The site on 3-oxoacyl-[acyl-carrier protein] reductase from Gracilibacillus boraciitolerans poses a mixed chemical problem. A binder must satisfy the backbone hydrogen-bonding groups along a strand edge, cover the hydrophobic side chains beside it, and accommodate charged residues nearby. All structures and binding outcomes here are computed predictions, with nothing measured experimentally.

Target sequence: MTHRTLITGASGDIGKEIAMQFANQGHLLVLHYHHNRSAIDEIISKVPKEQILDIIQADLSVKEGLDQFLKLLPRQLDHFIFTSGFTYFGLFQDMTDQQMDNMLHLHLKAPPWKIVQHLIPDMLHQRIGKIVMITSIWG

Starting minibinder, 65 residues: PLYINIYIAEKNGSTTRKTTFKVDEDTGTPVDEVKEEILEESPEEIIEKLFASESENVDILIIIN

Backbone model:
């Protein structure tokens, strides 16, 4: 099965490593970056051209950038890896189960969750979707 | 019915909280919690299981660094 995988922050060290791992597994990639184009060029030089679905430059921290990014995404993506440094505020260790639920709902408006909401209908229809978000709680 | 699983784990933790939600088909937003459980699995073990699985669910893993 050939997976269609979006990696945001692909120009970062973690994102680049993940892109190479999924490329080696035969994934088709959509690579997002904001600033570091040369890191993307390095990935492209090492991955067969047919495995690069798209390369999207966008500032996901602003509404217009996120809206344009979402309009450019191809359909039927089934893997999404988010590696940018978005931070959830709070103390994970001290939260009850209800506080955890509340924190999750309060942060559903953040840019990574808006991307998730955009992807979920296709993932649910296909009955396959794997999403990994690496983030921080500060408190 | 449309369901998602949300896994929350600390980067170096040994347990993972799994919550299953029923999903609003129009917005993709979790609307009802159906089940919650504590798994004795690290985020790395969850990743291995999720990416090896052909399950019919949508799975979301949040790793707190």
């Amino acid at each position: 099965m050939t997976h269609r995988t979006l990696i945001t922050g692909a120009s970062g060290d973690i994102g680049k490593e993940i892109a190479m791992q999924f490329a080696n597994q035969g994934h088709l990639l959509v690579l997002h970056y904001h600033h570091n184009r040369s890191a993307i060029d390095e990935i492209i030089s090492k991955v067969p051209k047919e495995q690069i679905l798209d390369i999207i430059q966008a500032d996901l921290s602003v509404k217009e950038g996120l809206d344009q990014f979402l309009k450019l995404l191809p359909r039927q993506l089934d893997h999404f890896i988010f590696t940018s440094g978005f931070t959830y505020f709070g103390l994970f260790q001290d939260m009850t189960d209800q506080q955890m639920d509340n924190m999750l709902h309060l942060h559903l408006k953040a840019p990574p969750w808006k991307i998730v909401q955009h992807l979920i209908p296709d993932m649910l229809h296909q009955r396959i979707g794997k999403i990994v978000m690496i983030t921080s709680i500060w408190g | 019915p449309l369901y998602i699983n949300i896994y929350i784990a600390e980067k170096n933790g040994s347990t993972t909280r799994k919550t299953t939600f029923k999903v609003d088909e129009d917005t993709g937003t979790p609307v009802d919690e159906v089940k919650e459980e504590i798994l004795e699995e690290s985020p790395e073990e969850i990743i291995e299981k999720l990416f090896a699985s052909e399950s019919e669910n949508v799975d979301i893993l949040i790793i707190i660094n």

The binder's last strand pairs with target residues G129 to T135, while binder F51 reaches from a helix to the patch around target F22. Each trial is compared with the reference, the best design up to that point.

## Trial 1: position 21

Substituting F to N at position 21 is predicted to make binding no different, so the reference stays. The phenylalanine rests against target L104, whereas asparagine finds no lasting partner. That hydrophobic contact appears dispensable.

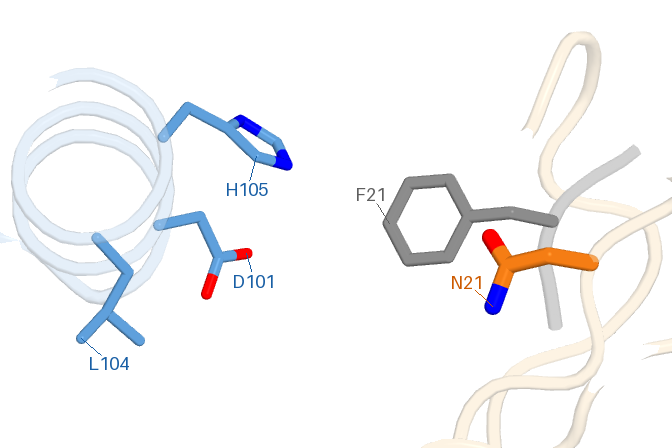
F to N at position 21 near target D101, L104 and H105, with the old side chain gray, the new one orange and target residues blue. Throughout, dashed lines are the polar contacts of just the one model drawn; the description keeps to bonds found in a majority of the models.

## Trial 2: positions 62 and 63

Together, I to A at position 62 and I to K at position 63 leave a far weaker predicted binder and are dropped. Binder I62 contacts target W113 and M133, while I63 lies against target I134 and pairs with the backbone of M133 and T135. The variant cannot be placed reliably. Lost hydrophobic surface on both faces of the strand is a plausible cause.

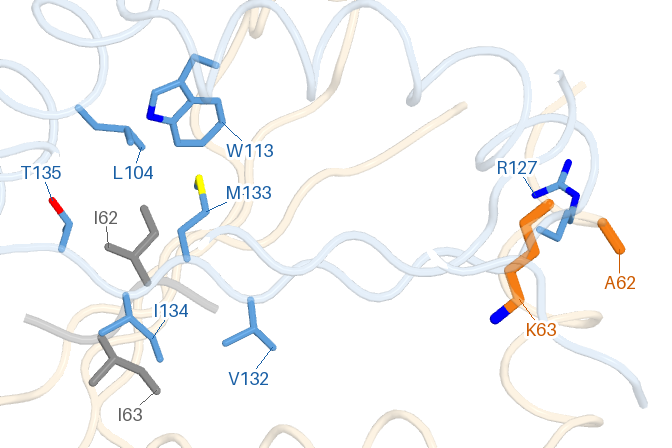
I to A at position 62 and I to K at position 63, overlaid on the earlier pose, with target W113, M133 and I134.

## Trial 3: position 56

Relative to the reference, E to D at position 56 is expected to bind about the same, and is not kept. Both acidic residues lie against target R127, suggesting that this contact tolerates a shorter side chain. Binder I62 also gains target H107, without evident benefit.

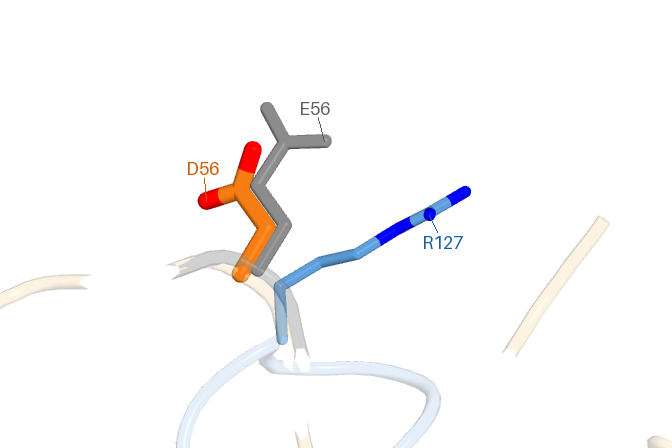
E to D at position 56 beside target R127.

## Trial 4: position 28

With G to L at position 28, modelled engagement with the target intensifies, and the variant becomes the reference. Glycine only grazes target I120, but leucine reaches L124 and H125. Binder I4 gains target L104 and L124, and binder I6 gains M103, although binder I8 loses M100. Fuller coverage of the hydrophobic surface probably explains the improvement.

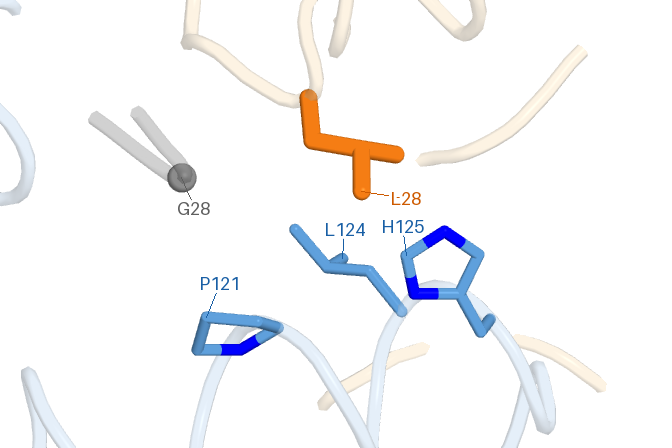
G to L at position 28, with the old binder overlaid on the new pose, near target P121, L124 and H125.

## Trial 5: position 57

With N to S at position 57, the computed association seems to improve, and the substitution is carried forward. Asparagine merely brushes target residues R127 to K130, whereas serine's backbone hydrogen-bonds to those of R127 and G129. The smaller side chain may let the strand pairing extend, outweighing a lost contact between binder L28 and target H125.

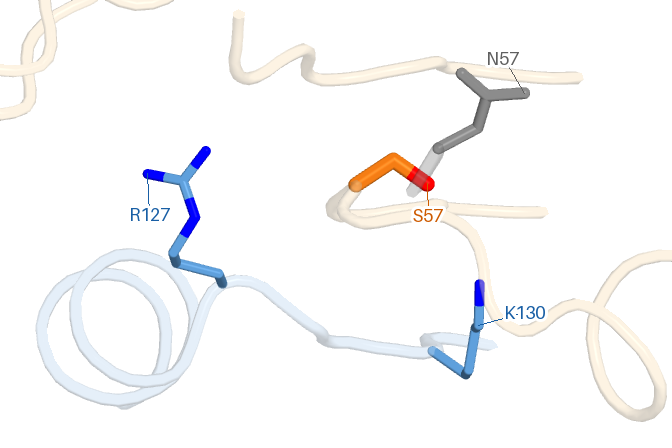
N to S at position 57 near target R127 and K130.

## Trial 6: positions 55 and 56

Predicted affinity after S to G at position 55 and E to P at position 56 stands above that of the reference, and both are kept. Position 55 hardly meets the target in either form. Proline stays against target R127 but gives up the salt bridge that glutamate makes in the outgoing reference. Binder L50 now contacts target K130, and binder S53 gains a backbone hydrogen bond to it. Flexible glycine beside constrained proline may suit this turn, though their contributions cannot be separated.

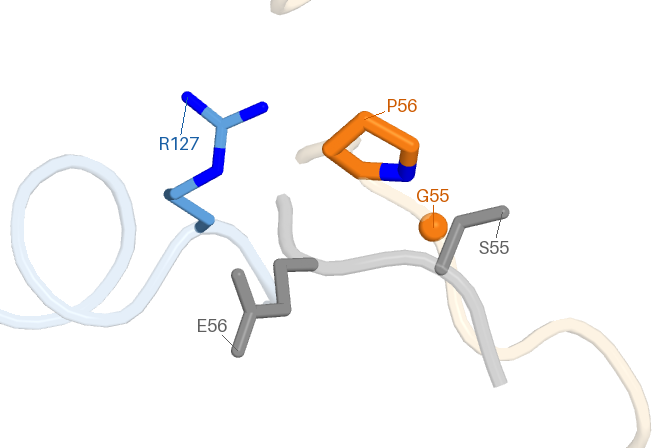
S to G at position 55 and E to P at position 56 beside target R127.

## Trial 7: positions 21 and 60

Introducing F to W at position 21 and I to W at position 60 is predicted to make binding far weaker, so neither is kept. Position 21 trades its current contact with target M100 for a glancing one with L104. Position 60 leaves target I131 for H107, W113, M133 and T135, hydrogen-bonding to the last. The binder shifts, and despite new contacts, its I4 loses target L124 and its L2 and E25 lose R127. The added bulk may displace it from a better fit.

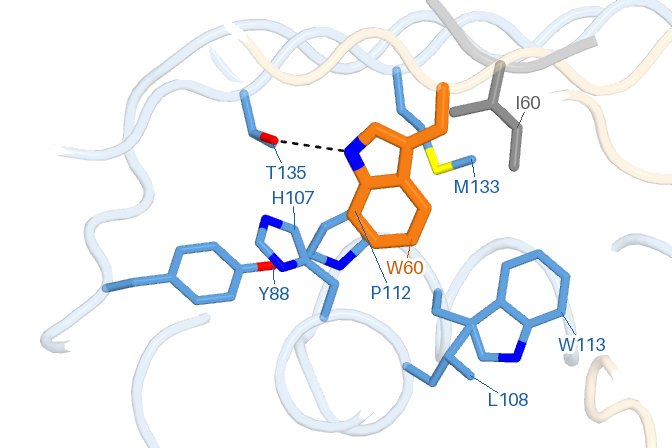
I to W at position 60 among target H107, W113, M133 and T135.

## Trial 8: position 22

K to A at position 22 leaves an about equally good predicted binder, and the reference is unchanged. Neither residue keeps a contact with the target, consistent with a position outside the interface.

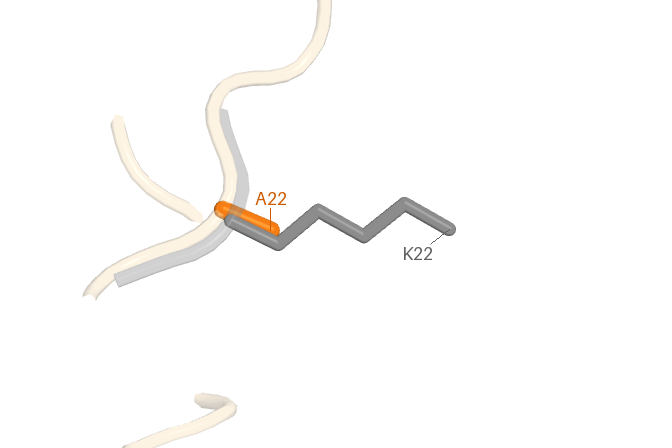
K to A at position 22, with no target residue near enough to draw.

## Trial 9: position 25

Relative to the reference, E to G at position 25 is expected to bind worse, and is set aside. Glutamate forms a salt bridge with target R127, while glycine has no stable partner. Binder L28 also loses target L124, and binder L50 no longer rests against K130. Both the missing charge and a looser loop could contribute.

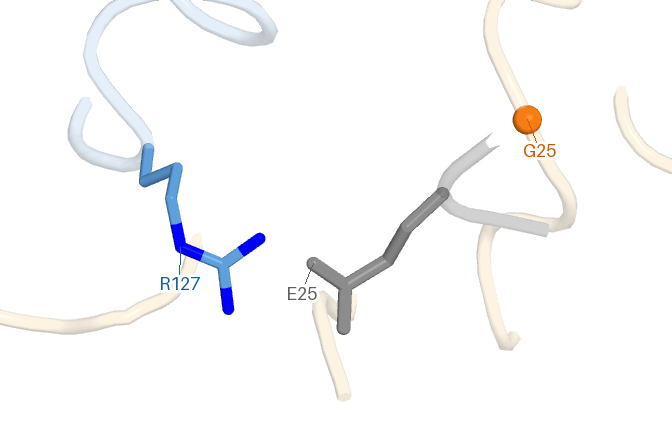
E to G at position 25 beside target R127.

## Trial 10: positions 4 and 57

With I to M at position 4 and S to A at position 57, modelled engagement fades sharply, and both are dropped. Methionine preserves the contact with target L124, but alanine lacks serine's backbone bonds to R127 and G129. Binder E25 loses its salt bridge, and binder L28 leaves target L124. Frayed strand pairing is a plausible cause, although methionine may share responsibility.

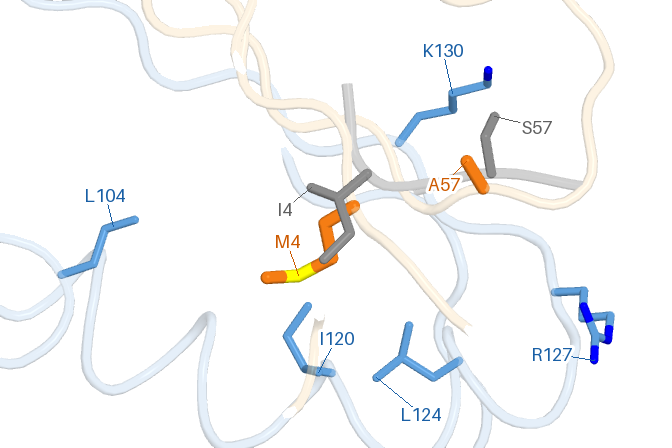
I to M at position 4 and S to A at position 57 near target L124, R127 and K130.

## Trial 11: position 57

With S to N at position 57, the computed association seems to deteriorate greatly, so serine stays. The backbone bonds to target R127 and G129 disappear, and binder L50 and D59 no longer nestle against target K130. This reversal of trial 5 supports the inference that serine helps seat the strand. The loss exceeds the earlier gain, perhaps because the adjoining loop has since changed.

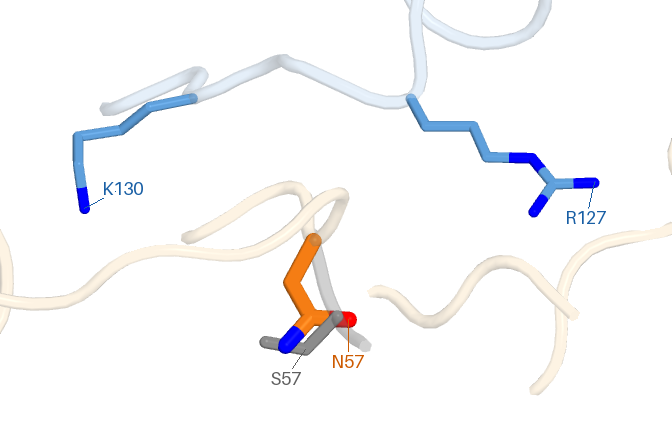
S to N at position 57 near target R127 and K130.

## Trial 12: position 58

Predicted affinity after V to F at position 58 stands far below that of the reference, which keeps valine. Valine fits against target M123, L124 and G129. Phenylalanine instead meets target I131 and M133, with the binder in a different pose. The ring is probably too large for the original niche.

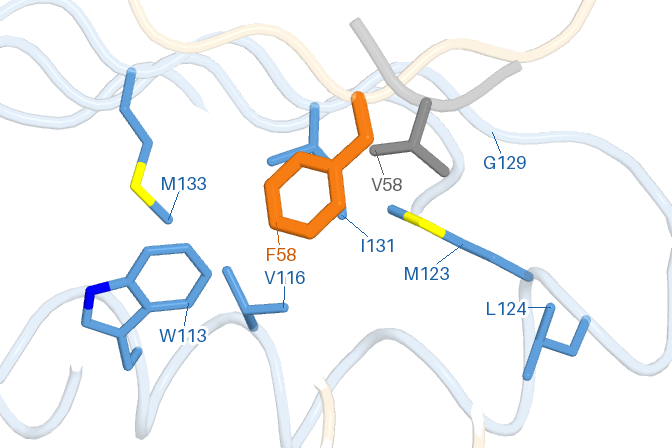
V to F at position 58 among target M123, L124, G129, I131 and M133.

## Trial 13: positions 56 and 62

Adding P to E at position 56 and I to Y at position 62 is expected to make binding far weaker, and neither is retained. Position 56 still touches target R127. Tyrosine keeps target W113 and M133 but exchanges F92 for H107, and binder L50 and S53 lose their backbone hydrogen bonds to target K130. A relaxed turn, a poorly fitting polar ring, or both could be responsible.

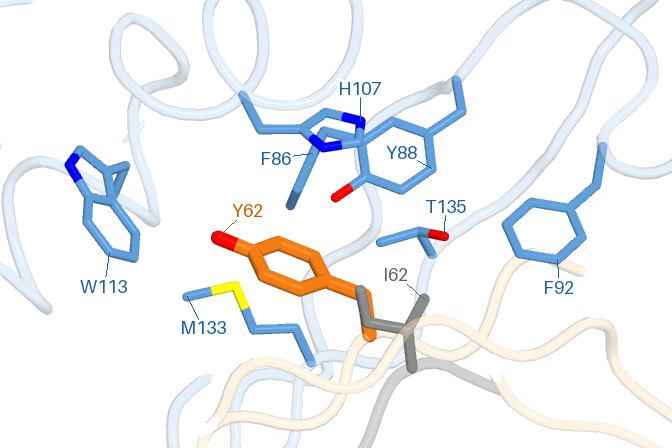
I to Y at position 62 among target F92, H107, W113 and M133.

## Trial 14: positions 55 and 63

G to Y at position 55 and I to V at position 63 leave a weaker predicted binder, and the reference stands. Tyrosine, like glycine, only skims target R127. The shorter valine preserves strand pairing but loses target I134. Binder L50 and S53 also lose contacts with target K130, so the cost may lie in the turn, the strand, or both.

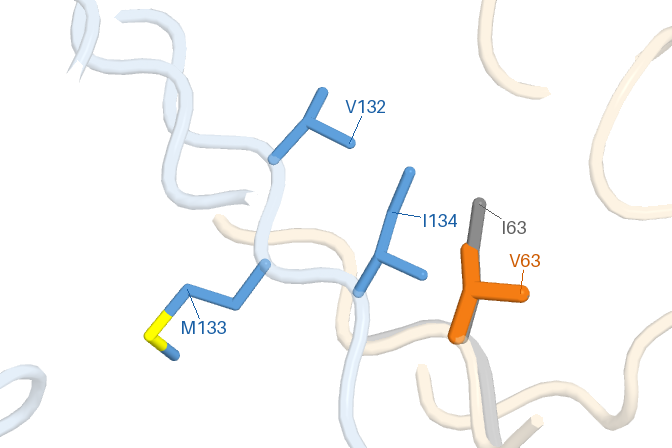
I to V at position 63 beside target V132, M133 and I134.

## Trial 15: positions 58 and 59

Relative to the reference, V to N at position 58 with D to T at position 59 is predicted to bind far worse, and is discarded. Binder V58 occupies the niche at target M123 and L124, while D59 pairs with the target strand and forms a salt bridge with K130. No dependable pose emerges for the variant. A polar amide in a hydrophobic niche and the loss of a negative charge are both plausible penalties.

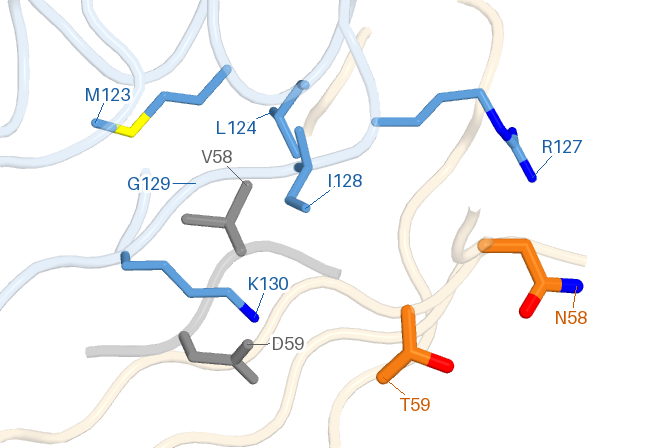
V to N at position 58 and D to T at position 59, overlaid on the earlier pose, with target M123, L124, G129 and K130.

## Trial 16: position 51

With F to Y at position 51, modelled engagement fades, so phenylalanine stays. It contacts target F22, H79, K130 and V132, of which tyrosine retains only F22. Binder L50 also loses its hold on target K130. The added hydroxyl may be hard to bury, keeping the ring from settling into this patch.

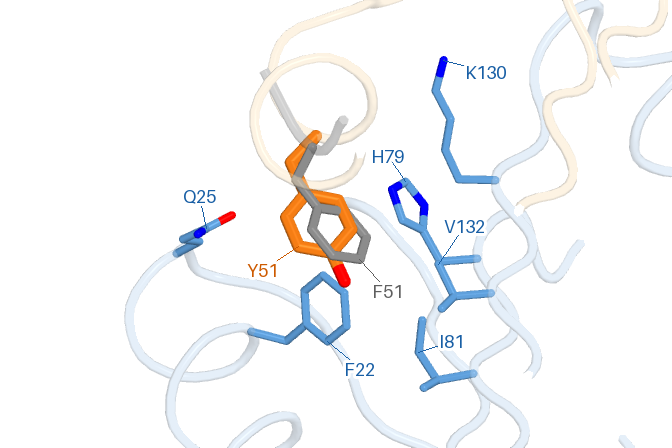
F to Y at position 51 among target F22, H79, K130 and V132.

## The resulting design

The best design is that of trial 6, predicted to bind far better than the start. It carries G to L at position 28, S to G at position 55, E to P at position 56 and N to S at position 57.

Final sequence: PLYINIYIAEKNGSTTRKTTFKVDEDTLTPVDEVKEEILEESPEEIIEKLFASEGPSVDILIIIN

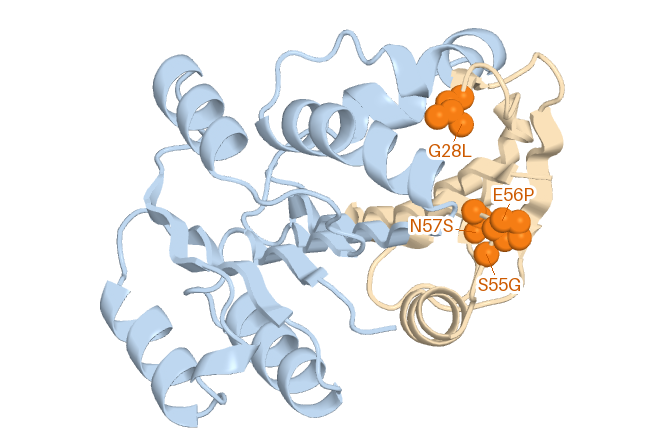
The final complex, with the target pale blue, the binder pale orange and side chains that differ from the start as orange spheres.

The predictions favor a binder strand, positions 57 to 65, paired with target R127 to T135. Serine suits position 57, preceded by glycine and proline, which help as a pair. Along the strand, the favored design has aliphatic side chains: compact V58 against target M123 and L124, and isoleucines at 60, 62 and 63 against target I131, W113 and I134 respectively. Evidence for those isoleucines comes only from combined substitutions.

Around the strand, the predictions favor leucine at 28 to cover target L124, phenylalanine at 51 for the target's F22 patch, and glutamate at 25 facing target R127. Aspartate at 59 plausibly plays a similar role at target K130. Binder position 21 tolerates asparagine, and position 22 alanine. The changes to avoid, on these predictions, are aromatic bulk at 58 and probably at 60 and 62, a hydroxyl on the ring at 51, and combinations that strip hydrophobic side chains from the pairing strand.